The starting design is an 80-residue helical minibinder, and its target is a thioredoxin from candidate phyla bacteria. How it sits is an open question, since the modelling finds no convincing placement for it on the target. Every structure and binding effect described here is computed, and none is measured.

Target sequence: MSVLHIESTEQFKTQVLESDTLSVIDFRAEWCGPCRMLGPIMEELAVDNAGKAVQIVKINVDEQPALAGSFGVSSIPAVFFVKGGKVVDAMVGAMPKNMFQAKIDQHAGAAEQKAAA

Starting design: SLDDKEIKRLSKEFVDKEEALVKEGKDEEAIKLAKDFRKDLKKRFKNKFGETQGYQALSYVYLLTGDKEKAIKYLDKLNQ

Here is the predicted structure of the unmutated complex.
């Protein structure tokens, strides 16, 4: 199962920013009721996308306030899609599983190469 | 406080503008906007909250434009 719990900024840098894998980053907290609805959805996405170059990443905003701030997180749940050290998409709020899957399909299978310089 | 409320309002406006510029492929303009935003917060508010928001703005624009090294640089400043 490709679920990564971020426990330090150093881990985030090496396992997310330096990774070639699409990271689906779920910013959450214990006090966030709607975040509990996303927990099962994120686990299902990890199972459904097993074997693909995709990882689910969970970041607790109380434990990692610098990371939350660096992503401009103003409300949670917030989900960011990061590939190649770049934010390629984002979704704020609890959304149905199929909306997250559509974003995964868009970004995991079609790595954007700059067509023009 | 009134300053904090104004900084939060400006920060939301900034984030919306950054995302729009990057989606239009205007990366250099987005970077300039982030640098100007940090400079403006520093000049107008001269406090720790403004300094933090400025570093967050720079970290974010470099995450949006894919400059991993600079994104890490400003993330490190926040983690100190």
């Amino acid at each position: 199962m490709s679920v990564l719990h971020i426990e330090s900024t150093e881990q985030f840098k090496t396992q997310v920013l330096e990774s070639d894998t699409l990271s689906v980053i779920d910013f959450r907290a214990e006090w966030c009721g709607p975040c509990r609805m996303l927990g099962p959805i994120m686990e299902e996405l990890a199972v459904d996308n097993a074997g693909k170059a995709v990882q689910i990443v969970k970041i607790n905003v109380d434990e990692q306030p610098a990371l939350a701030g660096s992503f401009g997180v103003s409300s949670i749940p917030a989900v960011f899609f990061v590939k190649g050290g770049k934010v390629v998409d984002a979704m704020v709020g609890a959304m149905p599983k199929n909306m997250f899957q559509a974003k995964i399909d868009q970004h995991a299978g079609a790595a954007e190469q700059k067509a023009a310089a | 406080s009134l300053d904090d409320k104004e900084i939060k309002r400006l920060s939301k406006e900034f984030v919306d503008k950054e995302e729009a510029l990057v989606k239009e492929g205007k990366d250099e303009e987005a970077i300039k906007l982030a640098k100007d935003f940090r400079k403006d917060l520093k000049k107008r508010f001269k406090n720790k909250f403004g300094e933090t928001q400025g570093y967050q703005a720079l970290s974010y624009v470099y995450l949006l434009t894919g400059d991993k090294e600079k994104a890490i640089k400003y993330l490190d400043k926040l983690n100190q």

## L78K in helix 4

Problem: Binder L78, like the rest of the unplaced design, has no reliable contacts. Would L78K leave binding unaffected?

Solution: No, predicted binding drops. The variant also lacks a trustworthy pose, so contacts cannot explain the loss.

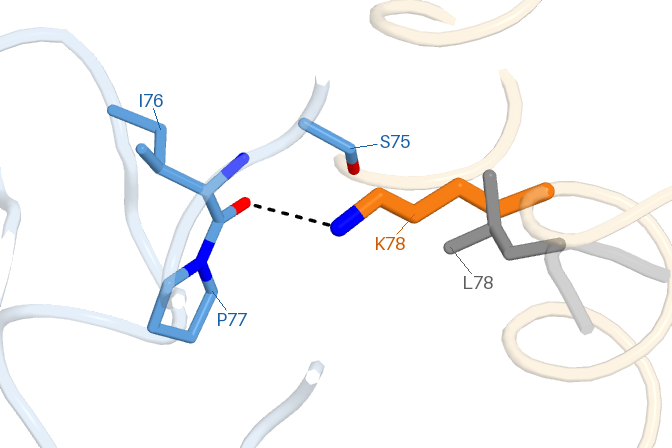
L78K near target S75, I76 and P77, with the old binder laid onto the new pose; close-ups show the old side chain gray, the new one orange and target residues blue. In every panel, a dashed line is a polar contact in that particular model; a bond that most other predictions lack is treated as absent in the text.

## Y60L and G66P together

Problem: Binder Y60 is in helix 3 and G66 is in the following loop, neither with a known partner. Would ordering Y60L with G66P give us a better binder?

Solution: No, the prediction is a worse one, still without a settled position. Proline could strain a loop that relied on glycine's flexibility, but we cannot separate the two edits.

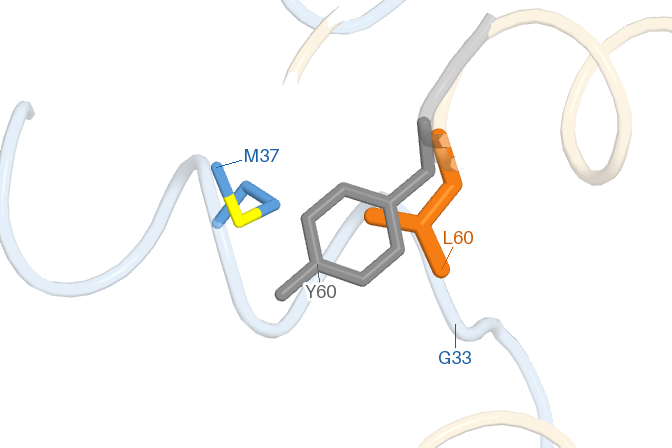
Y60L near target G33 and M37, with the old binder laid onto the new pose.

## L78M in helix 4

Problem: Binder L78 still has no defined contacts. After L78M, which keeps it hydrophobic, how well does the design bind?

Solution: Probably less well than the start, by prediction. No clear pose emerges to show why.

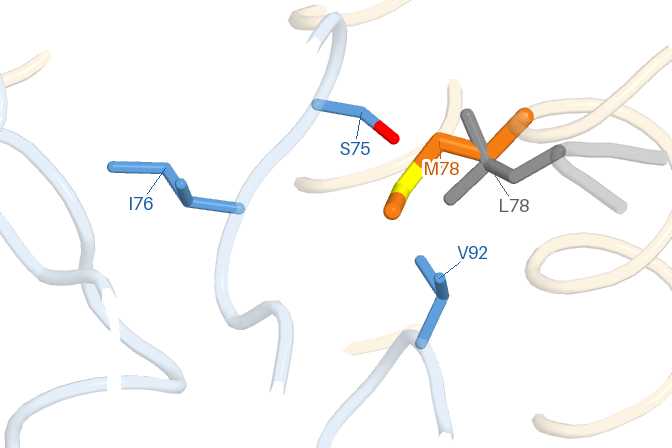
L78M near target S75, I76 and V92, with the old binder laid onto the new pose.

## L64H in helix 3

Problem: Binder L64 has no established partner either. If the binder carried L64H, would binding get stronger?

Solution: Yes, predicted binding gets stronger, and a confident pose appears. H64 rests against target F71 and V87, while binder helices 3 and 4 lie across the neighboring target helices. A flat, partly polar ring may suit the rim of this hydrophobic patch better than leucine. L64H carries forward in the best design so far.

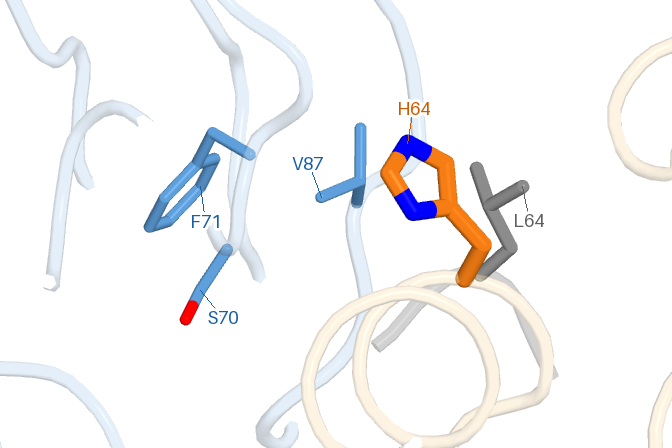
L64H with target S70, F71 and V87.

## L63Y in helix 3

Problem: Binder L63 nestles against target L17, S70 and F71, and its backbone hydrogen-bonds to the backbone of target V87, on a strand. What does L63Y do to binding?

Solution: It sharply weakens predicted binding, and the pose becomes unreliable. Tyrosine is probably too bulky here, and pushing the chains apart would also cost the backbone hydrogen bond.

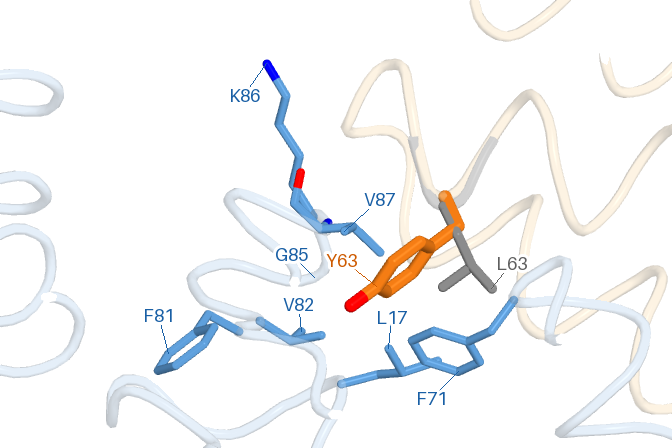
L63Y laid onto the earlier pose, with target residues including L17, F71 and V87.

## L75Q in helix 4

Problem: Binder L75 sits against target F12 and L67, both hydrophobic helix residues. Is it true that L75Q would leave binding unaffected?

Solution: No, computed binding falls steeply, with no dependable placement left. These neighbors offer a polar amide little to hydrogen-bond with, so burying it is likely costly.

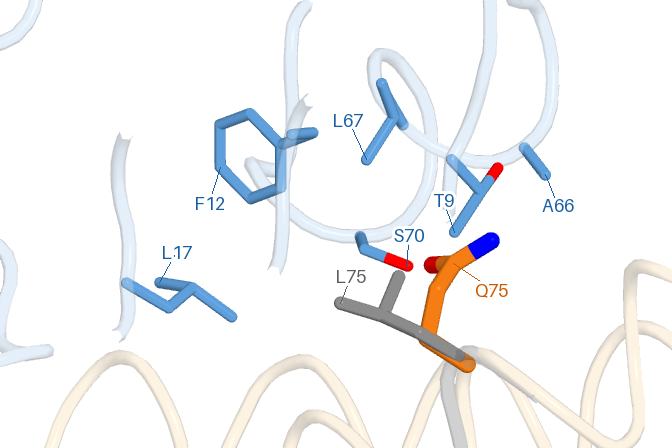
L75Q laid onto the earlier pose, with target residues including F12 and L67.

## K68F in helix 4

Problem: Binder K68 lies against target L17. Would ordering K68F give us a better binder?

Solution: No, it is predicted to be far worse, and its position is uncertain. Phenylalanine looks like a natural partner for leucine, but lysine offers both a greasy stem and a charged tip that is comfortable in water. That combination may matter here.

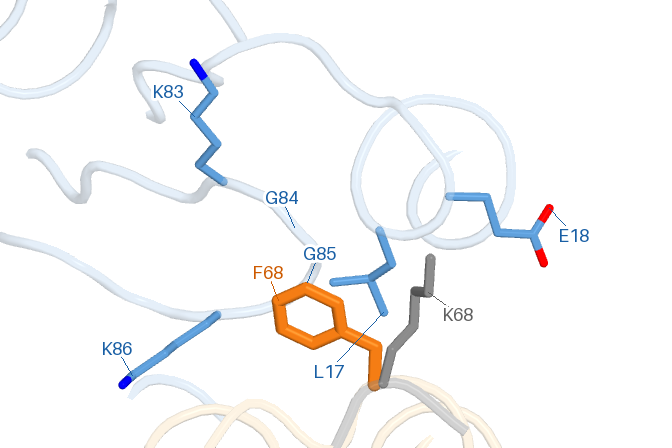
K68F laid onto the earlier pose, with target residues including L17 and E18.

## T65W in helix 3

Problem: Binder T65 only grazes K86, on a target strand. After T65W, how well does the design bind?

Solution: Much less well, according to the prediction, which no longer settles on a pose. So faint a contact hardly explains this. The large ring might disturb the binder's own packing at the end of the helix.

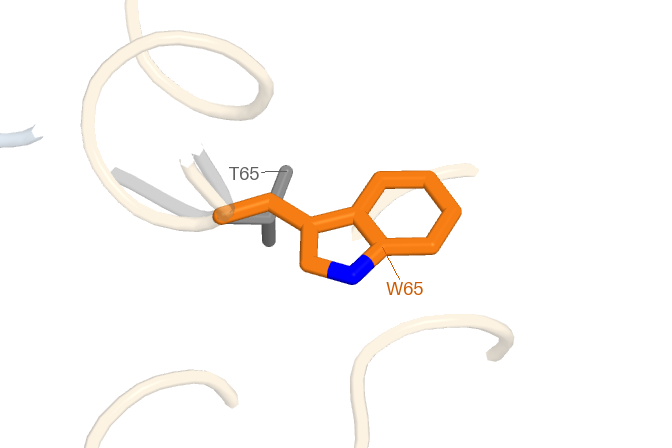
T65W, with no target residue close enough to draw.

## L75H in helix 4

Problem: Binder L75 remains in contact with target F12 and L67. If the binder carried L75H, would binding get stronger?

Solution: No, modelled binding weakens greatly and the defined pose is lost. Like glutamine, histidine brings polar atoms and a different shape to a hydrophobic spot, and either could spoil the fit.

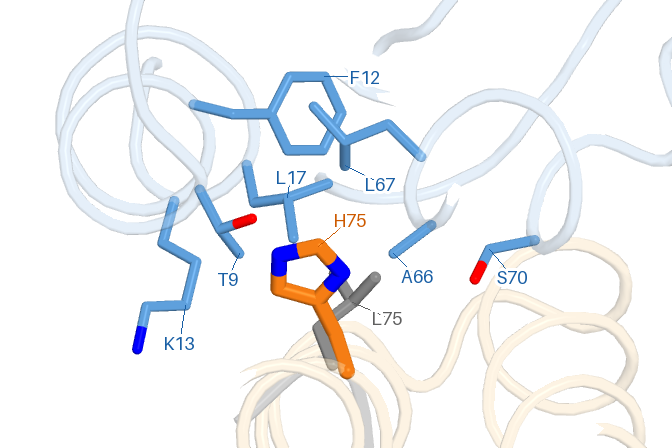
L75H laid onto the earlier pose, with target residues including F12 and L67.

## K68M in helix 4

Problem: Binder K68 still leans on target L17. What does K68M, a similarly slender but uncharged replacement, do to binding?

Solution: Predicted binding is far weaker, with no credible placement. Since methionine and phenylalanine both fare badly, losing the charge is a likelier cause than adding bulk. Target E18 is nearby, although the best design so far shows no salt bridge from K68 to it.

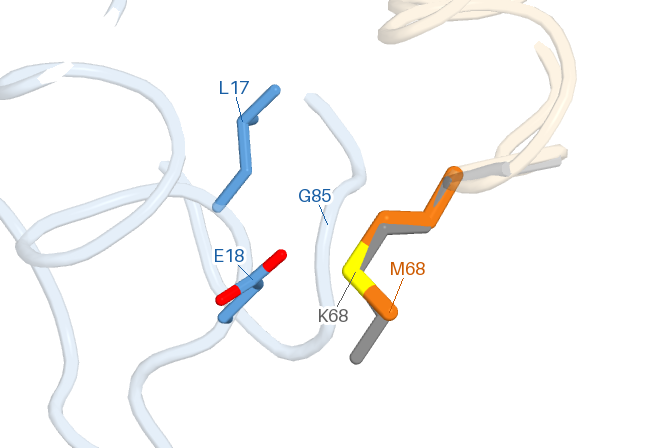
K68M with target L17, E18 and G85.

## D76E and L78N in helix 4

Problem: Binder D76 forms a salt bridge with target K13, and binder L78 touches target A66. Would D76E with L78N leave binding unaffected?

Solution: Yes, predicted binding is essentially unchanged. E76 keeps the bridge but comes close to the like charge of target E10, while N78 hydrogen-bonds to the backbone of A66. Both edits may be neutral, or their effects may cancel. Neither is kept.

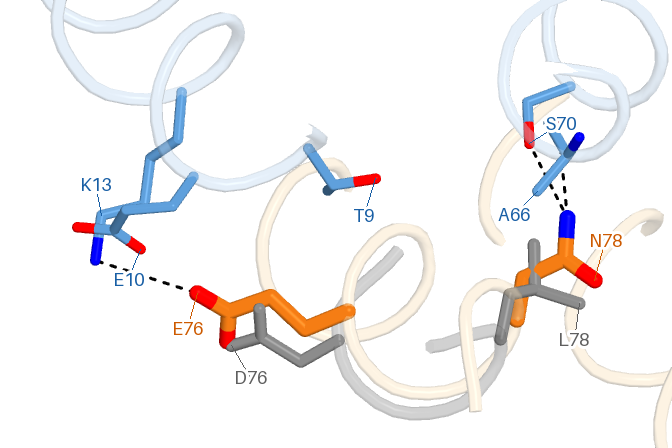
D76E and L78N with target residues including E10, K13 and A66.

## L75F in helix 4

Problem: Binder L75 meets target F12 and L67 with a branched, nonpolar side chain. Would ordering L75F give us a better binder?

Solution: No, the computed result is much worse, and the binder has no firm position. Hydrophobicity alone is apparently not enough. Taken with glutamine and histidine, this suggests that the spot needs leucine's size and shape as well.

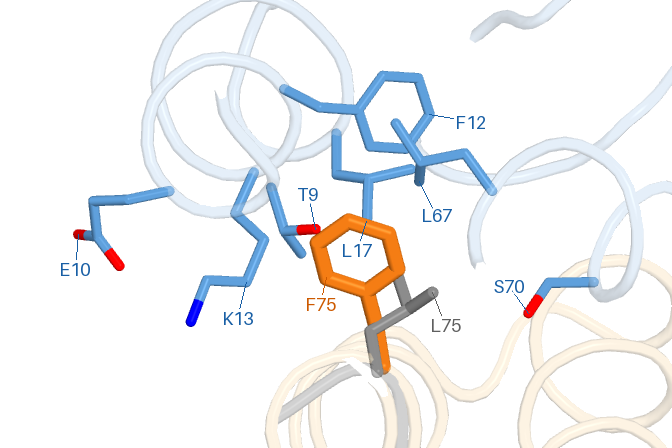
L75F laid onto the earlier pose, with target residues including F12 and L67.

## D76L in helix 4

Problem: Binder D76 pairs its negative charge with target K13. After D76L, how well does the design bind?

Solution: It is expected to bind far less well, and the pose is in doubt. Leucine cannot form the salt bridge, which probably helps hold helix 4 in place.

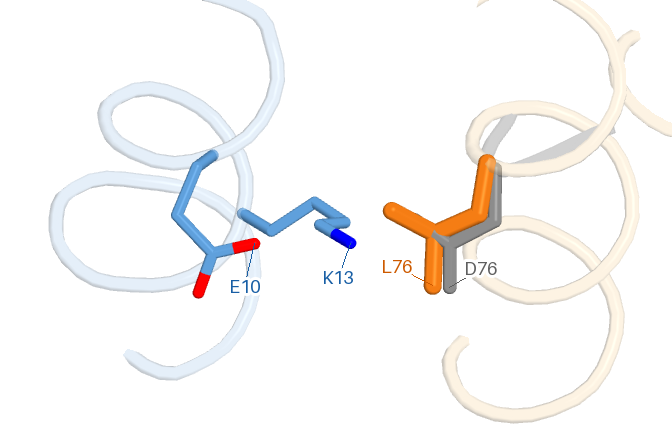
D76L laid onto the earlier pose, with target E10 and K13.

## Q56E and I72E together

Problem: Binder Q56, in helix 3, touches target G69, and binder I72, in helix 4, rests on target K13 and L17. If the binder carried Q56E and I72E, would binding get stronger?

Solution: Yes, predicted binding strengthens. E56 stays against G69, while E72 keeps K13 and L17 and also reaches target E18, despite their like charges. Extra negative charge near K13 may help, but no new salt bridge appears, and neither edit can be credited alone. Both join L64H in the best design so far.

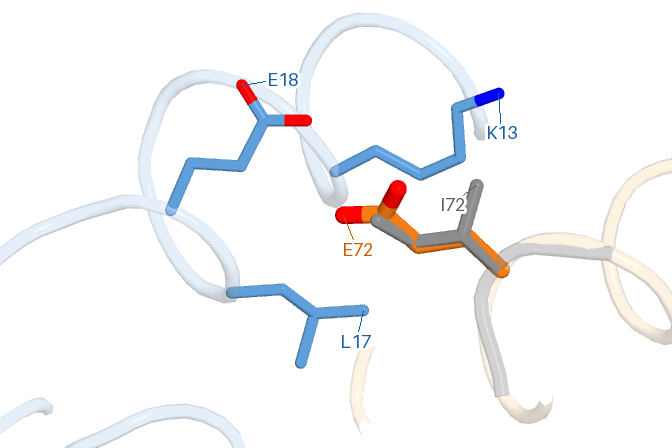
I72E with target K13, L17 and E18.

## D76I in helix 4

Problem: Binder D76 still bridges to target K13 and now lies near the acidic target E10 too. What does D76I do to binding?

Solution: It weakens modelled binding severely, leaving no reliable pose. As with leucine, losing the bridge seems to outweigh any relief from repulsion. Only the variant that kept an acid here held its ground.

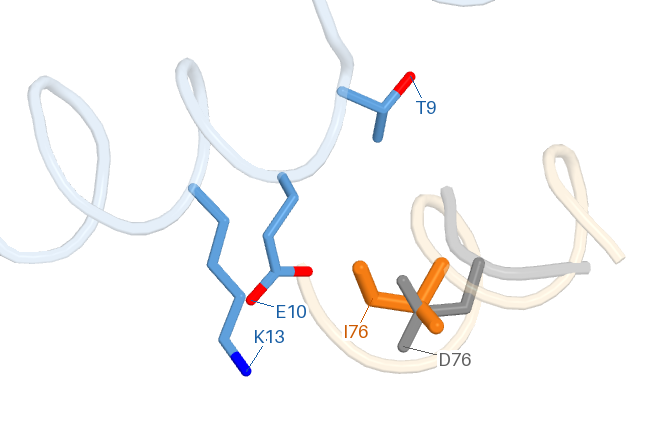
D76I with target T9, E10 and K13.

## Y60K in helix 3

Problem: Binder Y60 lies across target S70 and F71 and the loop residue G72. Is it true that Y60K would leave binding unaffected?

Solution: No, predicted binding rises. K60 merely brushes the same residues, and binder K68 loses its contacts with target L17 and E18. The contacts do not explain the gain, though removing the ring may let the helices settle differently. Y60K is carried forward in the best design so far.

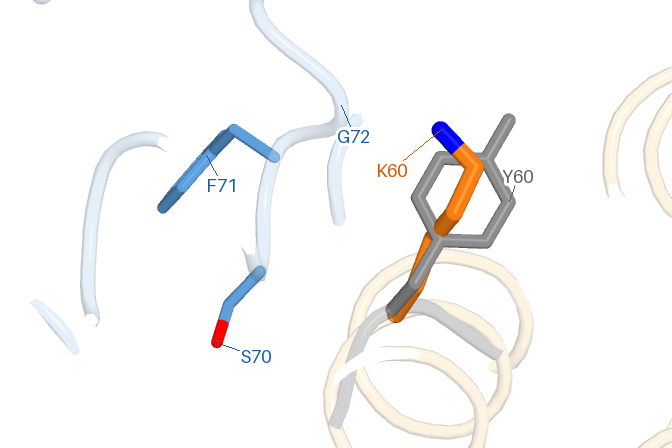
Y60K with target S70, F71 and G72.

## N79T in helix 4

Problem: Binder N79 hydrogen-bonds to target T9. Would ordering N79T give us a better binder?

Solution: No, the prediction is an equivalent one. T79 rests against T9 without the hydrogen bond, suggesting that either kind of contact will do at this end of the helix. N79 stays.

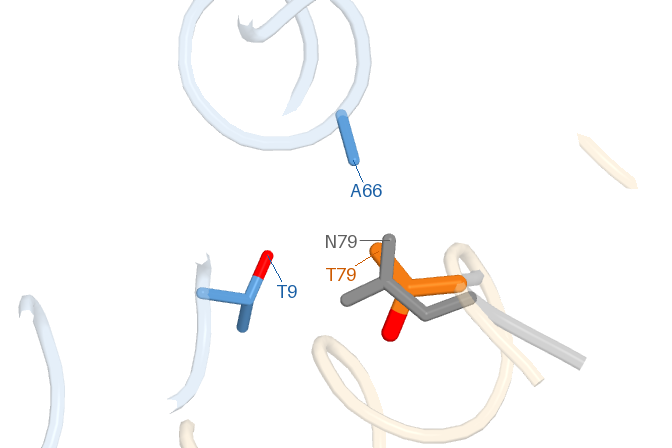
N79T with target T9 and A66.

## E18N in helix 1

Problem: The binder's own E18 makes no consistent contact with the target. After E18N, how well does the design bind?

Solution: Far less well, by prediction, and its placement becomes uncertain. Interface contacts offer no explanation. Asparagine is a poorer helix former than glutamate and has no charge, so the edit may unsettle the binder's fold.

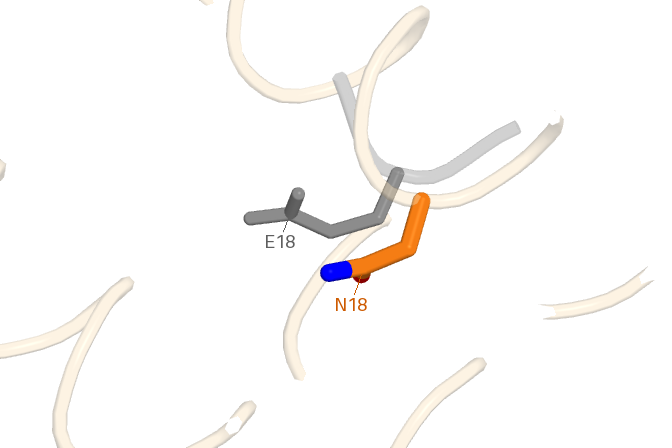
Binder E18N laid onto the earlier pose, with no target residue close enough to draw.

## What the predictions favor

The best design overall carries Q56E, Y60K, L64H and I72E. It has a confident modelled interface and is predicted to bind far better than the start.

Final design: SLDDKEIKRLSKEFVDKEEALVKEGKDEEAIKLAKDFRKDLKKRFKNKFGETQGYEALSKVYLHTGDKEKAEKYLDKLNQ

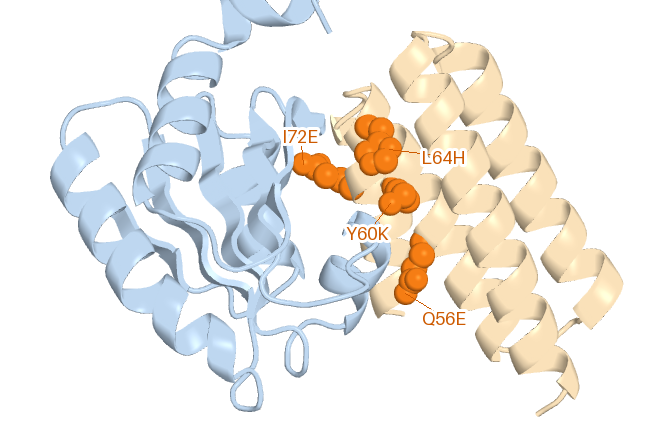
The final complex, with the target pale blue, the binder pale orange and side chains that differ from the start as orange spheres.

The predictions favor a closely fitted hydrophobic center, supplied by binder helices 3 and 4. Keep leucine at 75 against target F12 and L67, and at 63 against target S70 and F71, where the backbone also bonds to target V87. Beside it, histidine is preferred to leucine at 64, against V87.

Around that center, the modelled interface favors polar side chains. Binder position 76 needs an acid for target K13, and binder S59 hydrogen-bonds to target S70. Lysine does better than tyrosine at 60, and glutamates at 56 and 72 are favored as a pair. Positions 78 and 79, facing target A66 and T9, look more forgiving: threonine is tolerated at 79, as is asparagine at 78 alongside D76E.

The predictions argue against aromatic rings at binder positions 63 and 75, polar side chains at 75, and hydrophobic replacements for D76 or K68, although K68 no longer touches the target in the final design. They also argue against T65W and E18N, so a binder residue with little or no target contact is not necessarily free to change.